An mRNA interferase from the Parcubacteria group posed a mixed chemical problem: a binder had to cover nonpolar patches on its helices and strands while satisfying the charges and exposed backbone of the loops around them.

Target sequence: MRTSRIPSRGDIVRVTFHPTRGHEQTGMRPAVVVSHKEFNEKCGLAIVVPITSKIKGYSNEVTIASKHVRGVALTAHVRSIDWKDRQVVFVGECPLPALRSIQEMLVSYIESEV

Starting design, a 75-residue minibinder: QLFKGMSRKQIRRKVGQILQHIGRRILERYFPPDEIEEEAGVIEIDEDEEEELDNITDEEWEVQVKMFKEMLGLN

Folding the sequences together gives this model.
Amino acid sequence: MRTSRIPSRGDIVRVTFHPTRGHEQTGMRPAVVVSHKEFNEKCGLAIVVPITSKIKGYSNEVTIASKHVRGVALTAHVRSIDWKDRQVVFVGECPLPALRSIQEMLVSYIESEV
Amino acid sequence: QLFKGMSRKQIRRKVGQILQHIGRRILERYFPPDEIEEEAGVIEIDEDEEEELDNITDEEWEVQVKMFKEMLGLN
């Protein structure tokens, strides 16, 4: 309640992903919030990009190196989460250059000519 | 702005559609077919969305692009 933070663009959060087949334990995984606070508050959603330590070297990975999280943002895996229904824990802020790179990559996915 | 007048449920449904369309574009342009299965298993969409992925018009796509940018706080 008082400790609830409305997810804000640029936040690194840890969030519980829905367990897949055979997973009974909940794992909290890091992600970058890319949707702005006003939208997140109104809709109860946050658009996030997961962070993983499994670096494959794809050009659409964005390196994250912060005090609390190290890995790559998987921009191809952008998704929405219900932050009011899930456990969402604020970890820190995404470095601004990385946030800009994530935004640029997401925009490139939608502005490519078809 | 483009979300004004929409209920929370309507907005959530539209967001799901937008992300489904973006996900399709990512798969078609950025992953070869033999890698799609691994990556597709990570992109999950709640059951609230309709199955309307392949039938949007260019005009609808332009609106969804603007809505997505609005969600990101971009101009």
């Amino acid at each position: 309640m008082r400790t609830s933070r409305i997810p804000s663009r640029g936040d690194i959060v840890r969030v519980t992903f829905h367990p897949t087949r055979g997973h009974e334990q909940t794992g909290m995984r890091p992600a970058v919030v890319v949707s702005h606070k006003e939208f997140n508050e109104k809709c109860g959603l946050a658009i996030v990009v997961p962070i993983t330590s499994k670096i494959k070297g794809y050009s659409n990975e964005v390196t994250i190196a912060s005090k609390h999280v190290r890995g790559v943002a998987l921009t191809a895996h952008v998704r929405s989460i219900d932050w009011k229904d899930r456990q969402v824990v604020f970890v820190g802020e995404c470095p601004l250059p990385a946030l800009r790179s994530i935004q640029e990559m997401l925009v490139s996915y939608i502005e490519s000519e078809v | 702005q483009l979300f004004k007048g929409m209920s929370r449920k309507q907005i959530r449904r539209k967001v799901g559609q937008i992300l489904q369309h973006i996900g399709r574009r990512i798969l078609e342009r950025y992953f070869p077919p033999d890698e799609i299965e691994e990556e597709a298993g990570v992109i999950e969409i709640d059951e609230d969305e309709e199955e309307e992925l392949d039938n949007i018009t260019d005009e609808e796509w332009e609106v969804q692009v603007k809505m997505f940018k609005e969600m990101l706080g971009l101009n």

All structures and outcomes here were computed, with each model judged at its interface, and none was measured.

The binder's first helix lay across the target, setting Val15 against target Phe39 and Leu45, and Ile22 against target Ile110. Its third helix also covered Ile110, using Trp61, Val65 and Phe68. Each mutant was built from the best design so far, the incumbent, and compared with it.

The Glu39→Arg, Val65→Ile mutant was predicted to bind less avidly than the starting design. Arg39, in the second helix, only grazed target Tyr58, while Ile65 covered target Ile110 as valine had. The binder shifted, and its Arg12 lost hydrogen bonds to the backbone of target Cys43 and Gly44, a plausible cost with little gained.

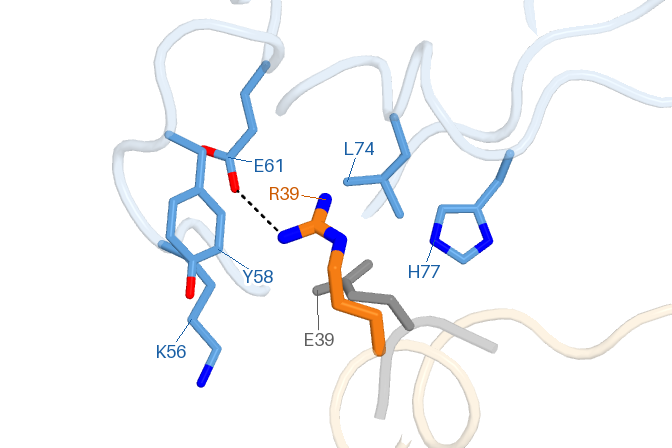
Glu39→Arg near target Tyr58 and His77, with the old binder laid onto the new pose (old side chain gray, new orange, target residues blue). In every panel, a dashed line is a polar contact in that particular model; a bond that most other predictions lack is treated as absent in the text.

For Val15→Leu with Leu74→Ser, the takeaway was that predicted binding deteriorated sharply. No reliable pose emerged. Val15 had rested on target Phe39 and Leu45, where leucine may have been too long, although serine also removed a light nonpolar contact between the binder's tail and target Val107.

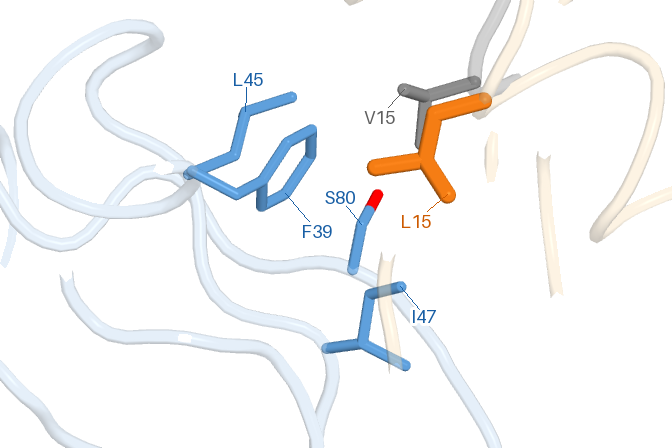
Val15→Leu with target Phe39, Leu45, Ile47 and Ser80.

Gly23→Asn and Ile45→Lys were evaluated together and helped predicted binding. Glycine had offered no steady contact, whereas Asn23 reached from the first helix to target His77 and Val78 and hydrogen-bonded to the Val78 backbone, a natural partner for a side-chain amide. Lys45, in a loop, only brushed target Arg79. The pose shifted, and binder Arg8 gained a salt bridge to target Asp82. Both mutations entered the incumbent.

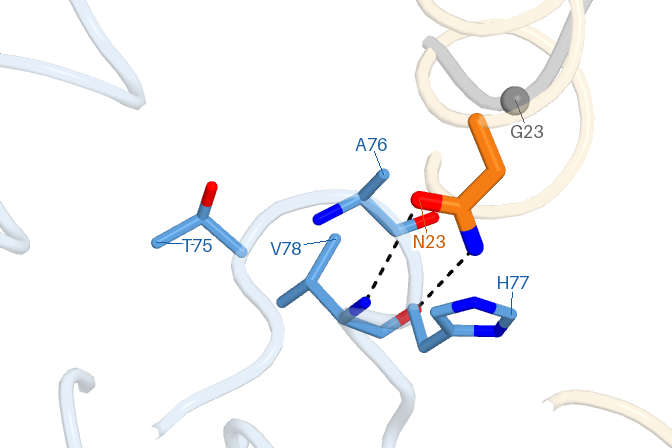
Gly23→Asn with target Thr75, Ala76, His77 and Val78.

The Arg12→Lys, Leu72→Tyr mutant was expected to bind far less avidly than the incumbent. It had no dependable pose. Arg12 had lain against target Leu45 and paired with Asp82, and lysine keeps the charge but lacks arginine's reach. Leu72 had nestled against target Val34, perhaps too snugly for a tyrosine ring to fit.

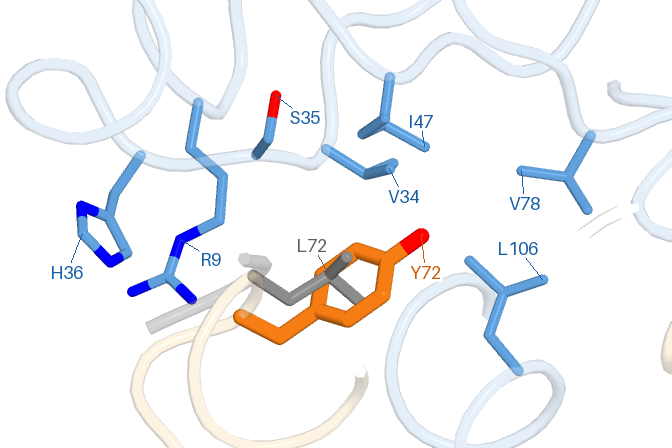
Leu72→Tyr with target Arg9, Val34, His36 and Leu106.

The takeaway for Ile22→Ser with Ile43→Lys was a steep fall in modelled binding. The complex could not be placed with confidence. Ile22 had covered target Ile110, and the loop residue Ile43 had touched target Phe17, Pro50 and Arg79. Two nonpolar contacts were thus given polar replacements, and either could have been responsible.

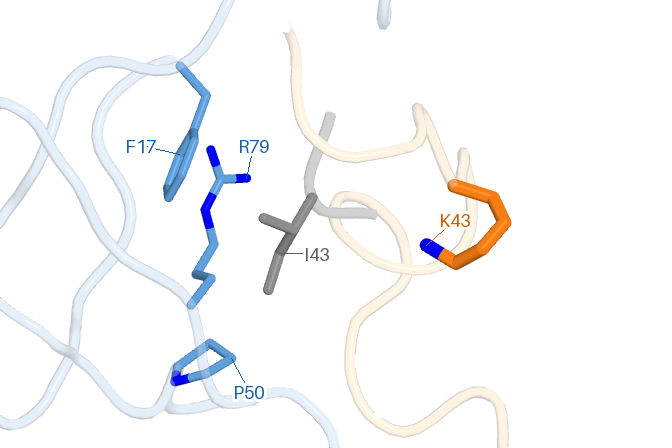
Ile43→Lys with target Phe17, Pro50 and Arg79, the mutant laid onto the earlier design's pose.

Evaluation of Tyr30→Val with Met67→Glu showed better predicted binding. At the end of the first helix, Val30 kept tyrosine's contact with target Tyr109 and added Asn60, which binder Phe31 relinquished. The aromatic ring appeared dispensable. Position 67 made no steady contact before or after, so the contacts explained the gain only partly. Both mutations were kept.

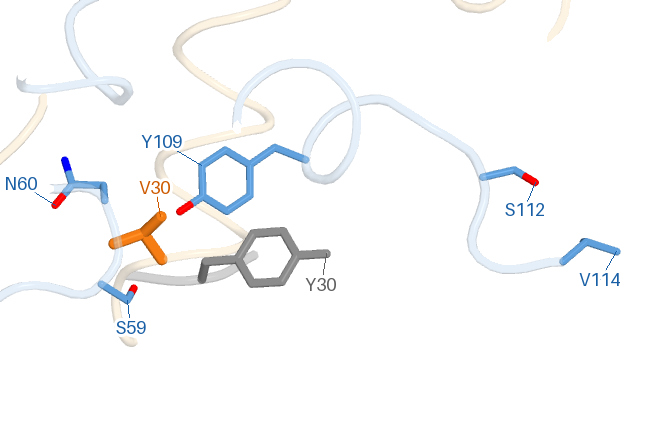
Tyr30→Val with target Ser59, Asn60 and Tyr109.

The Asn23→Glu, Ile43→Asp mutant was predicted to bind more weakly than the incumbent. Glu23 lost the hydrogen bond to the target's Val78 backbone and merely skimmed Ala76 and His77. Unlike an amide, a carboxylate cannot donate a hydrogen bond, which may have mattered. Asp43 also gave up isoleucine's contact with target His77.

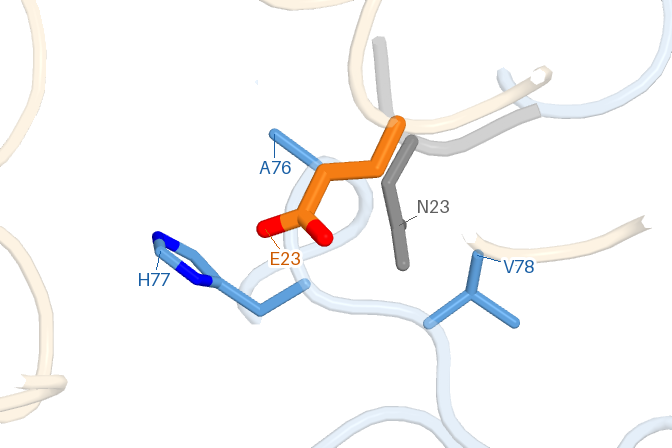
Asn23→Glu with target Ala76, His77 and Val78.

With Leu19→Met and Ile36→Val, computed binding held steady. Met19, midway along the first helix, still lay on target Ile47 and Arg79, exchanging Ser80 for Val78. This patch seemed to accept either nonpolar chain. Position 36 stayed clear of the target, and the incumbent was retained.

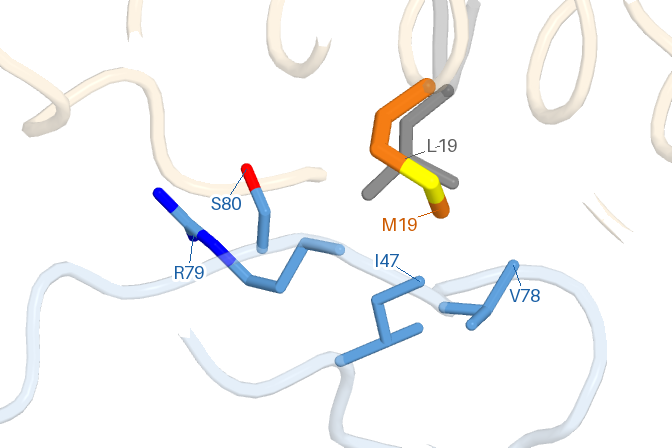
Leu19→Met with target Ile47, Val78, Arg79 and Ser80.

Val15→Met with Met71→Phe, once evaluated, hurt predicted binding badly. Met15 extended beyond target Phe39 and Leu45 to Ile47 and Ser80, but binder Leu19 lost its hold on Ile47. Phe71, in the third helix, kept methionine's contacts with target Phe39 and Ile47 yet lost the main-chain hydrogen bond to His36. Two larger residues probably crowded one patch.

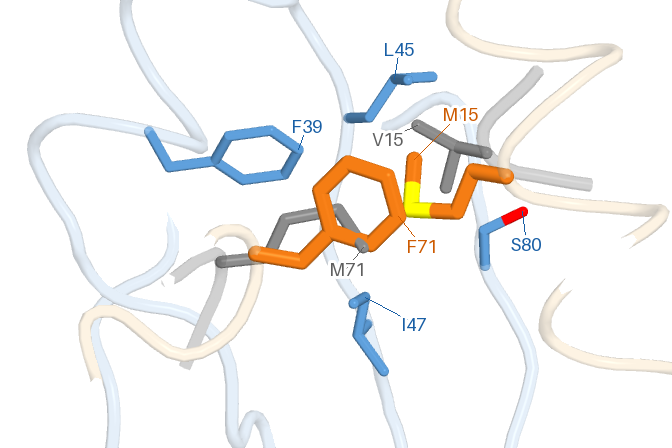
Met71→Phe and Val15→Met with target Phe39, Leu45, Ile47 and Ser80.

The Leu27→Arg, Val65→Pro mutant was expected to bind much less avidly than the incumbent. Its pose was unresolved. Arginine put a charge where Leu27 had met target Ala76. Proline, lacking a backbone amide hydrogen, may have distorted the third helix just where Val65 had covered target Ile110.

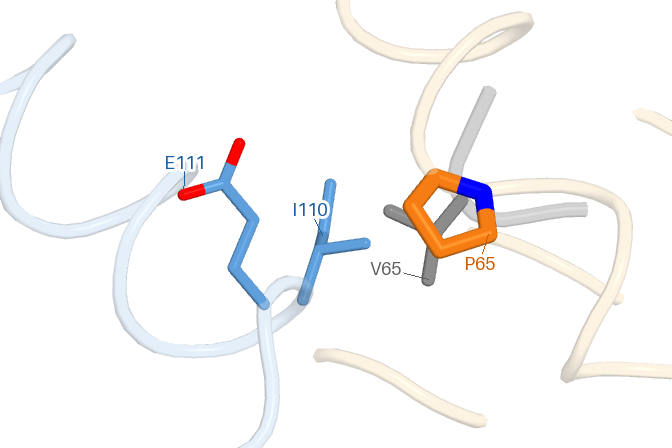
Val65→Pro with target Ile110 and Glu111.

The takeaway for Val30→Ala with Glu49→Gln was essentially unchanged predicted binding. Even alanine touched target Asn60 and Tyr109, suggesting that position 30 needed little bulk. Gln49 lost only a glancing contact between the binder's loop and target Arg79. Neither mutation was adopted.

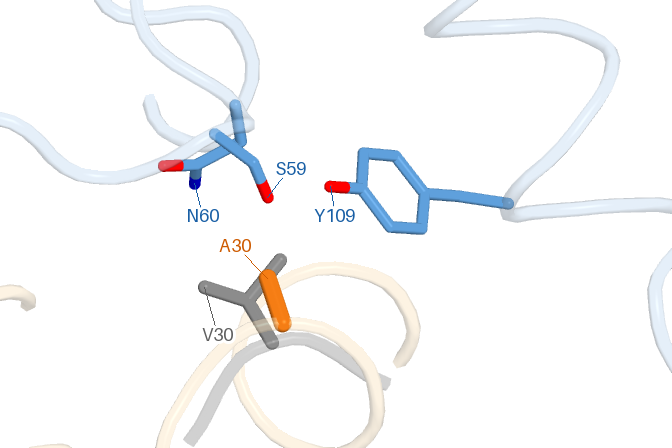
Val30→Ala with target Ser59, Asn60 and Tyr109.

Val30→Leu with Glu39→Ser neither helped nor hurt modelled binding appreciably. Leu30 met the same target residues, Asn60 and Tyr109, again pointing to a forgiving position. Ser39 settled against target Tyr58, which glutamate had only brushed, without evident benefit. The incumbent stood.

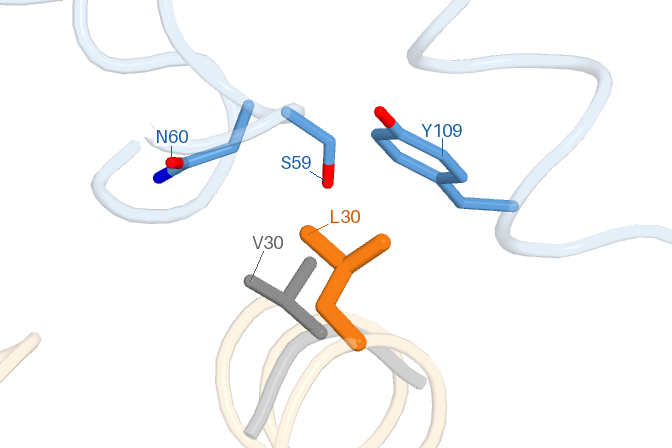
Val30→Leu with target Ser59, Asn60 and Tyr109.

The Arg29→Asp, Ile43→Ser mutant was predicted to bind far more weakly than the incumbent. Arg29, in the first helix, had formed a salt bridge with target Glu113, which an acidic aspartate could not reproduce. Ser43 lost the contact with target His77, and the pose shifted. Either loss may have loosened the fit.

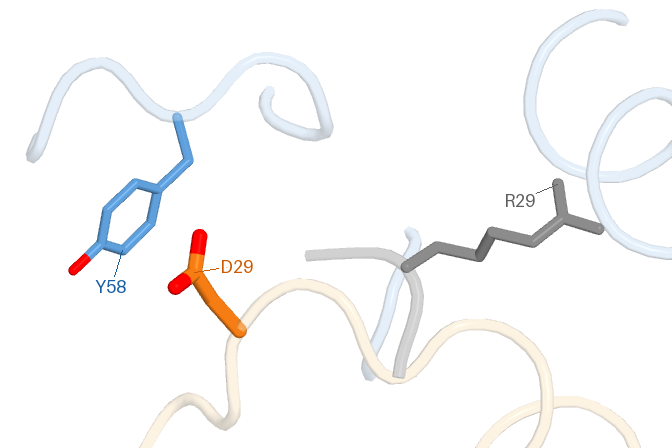
Arg29→Asp with target Tyr58, the old binder laid onto the new pose.

For Lys69→Met with Leu74→Asn, predicted binding deteriorated greatly. Met69 traded a salt bridge with target Glu111 for nonpolar contacts with Leu106, Val107 and Ile110. Meanwhile, binder Trp61 and Phe68 both came off Ile110, and Phe68 off Leu106, so methionine may have displaced better contacts. Asn74 also lost leucine's light touch on target Gln103 and Val107.

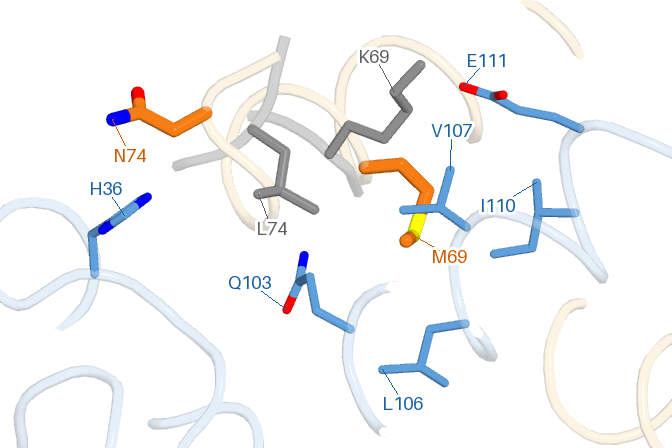
Lys69→Met and Leu74→Asn with target Gln103, Leu106, Val107, Ile110 and Glu111.

Glu39→Ile and Ala40→Leu were evaluated as a pair and improved predicted binding. Neither new residue in the second helix touched the target steadily, so the benefit was probably indirect. In the following loop, binder Glu44 now met target Phe17, and Lys45 formed a main-chain hydrogen bond with target Thr20. This mutant became the incumbent.

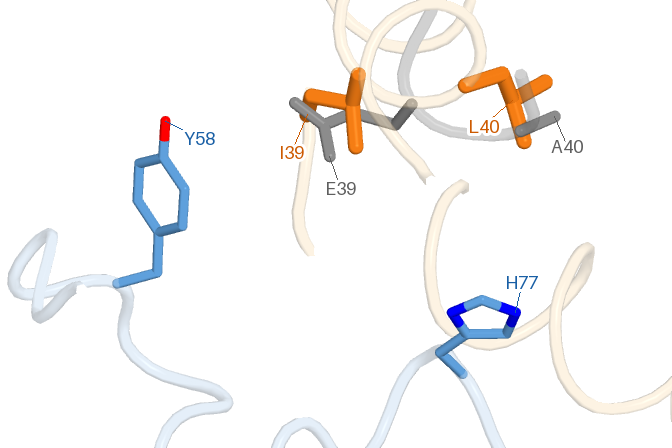
Glu39→Ile and Ala40→Leu near target Tyr58 and His77.

The Lys14→Arg, Val42→Glu mutant was expected to bind more avidly than the incumbent. Position 14 had no steady target contact in either form. Glu42, at the end of the second helix, made a hydrogen bond to target Tyr58 that valine's side chain could not offer. Nearby, binder Asp46 reached target Arg79 and Glu49 reached target His77, suggesting a better-seated loop. Both mutations were carried forward.

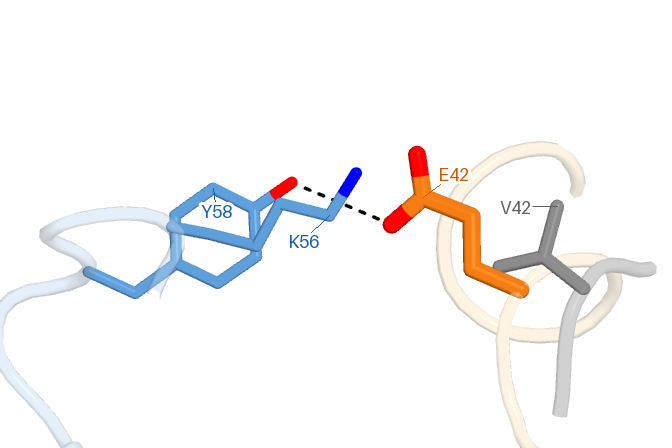
Val42→Glu with target Lys56 and Tyr58.

The takeaway for Glu42→Arg with Leu72→Val was poorer predicted binding. Arg42 exchanged the hydrogen bond with target Tyr58 for one to the Lys54 backbone, a salt bridge with Glu61 and contacts with Lys56 and Tyr58. Val72 still touched target Val34 and kept its backbone hydrogen bond to Arg9. However, binder Ile43 and Asp46 lost their links to target Arg21 and Arg79, so the new contacts may have come at the loop's expense.

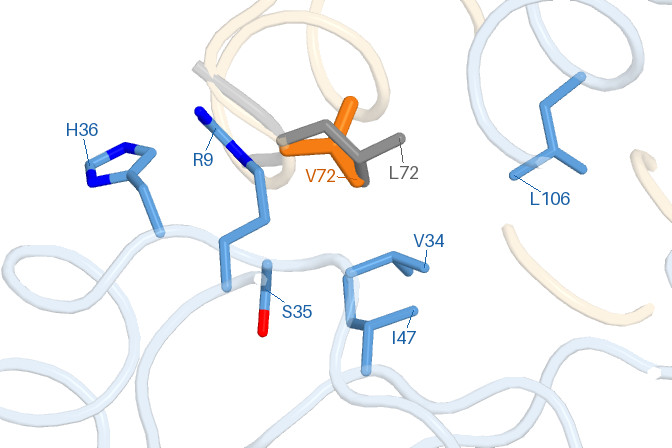
Leu72→Val with target Arg9, Val34, Ser35 and Leu106.

The best design overall was therefore the one completed by Lys14→Arg and Val42→Glu, which also carried Gly23→Asn, Tyr30→Val, Glu39→Ile, Ala40→Leu, Ile45→Lys and Met67→Glu. It was predicted to bind far better than the starting design, with a confidently modelled interface.

Final sequence: QLFKGMSRKQIRRRVGQILQHINRRILERVFPPDEIEEILGEIEKDEDEEEELDNITDEEWEVQVKEFKEMLGLN

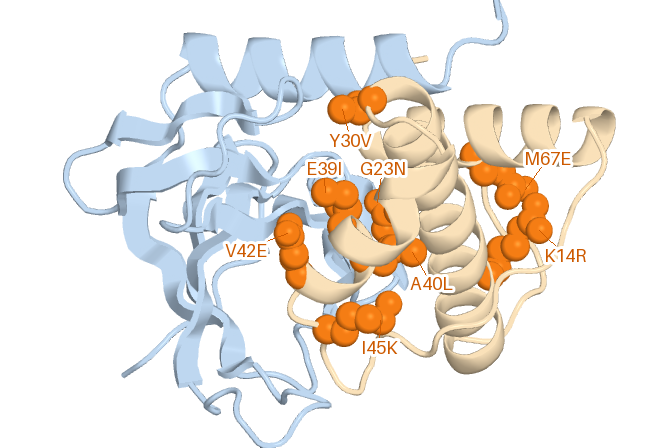
The final complex, with the target pale blue, the binder pale orange and side chains that differ from the start as orange spheres.

Because mutations came in pairs, the preferences at single positions remained inferences. The predictions favored a closely fitted nonpolar core: Val15 on target Leu45, leucine or methionine at 19 on target Ile47, Met71 on target Phe39, Leu72 on target Val34, and Ile22, Trp61, Val65 and Phe68 around target Ile110. Position 30 accepted alanine, valine or leucine.

Around that core, they favored matched polar partners: Asn23 for the backbone of target His77 and Val78, Glu42 for target Tyr58, Arg8 and Arg12 for target Asp82, Lys69 for target Glu111, and Arg29 beside target Tyr109. The binder's loop contributed backbone hydrogen bonds to target His18, Thr20 and Arg21, and acidic side chains at 46, 48 and 49 for the basic patch of target Arg79 and Arg86.

They disfavored mutants with extra bulk at binder positions 15, 71 or 72, polar replacements for Ile22, Leu27, Ile43 or Leu74, acids at 23 or 29, or proline in the third helix, as well as those that gained new contacts while dislodging established ones.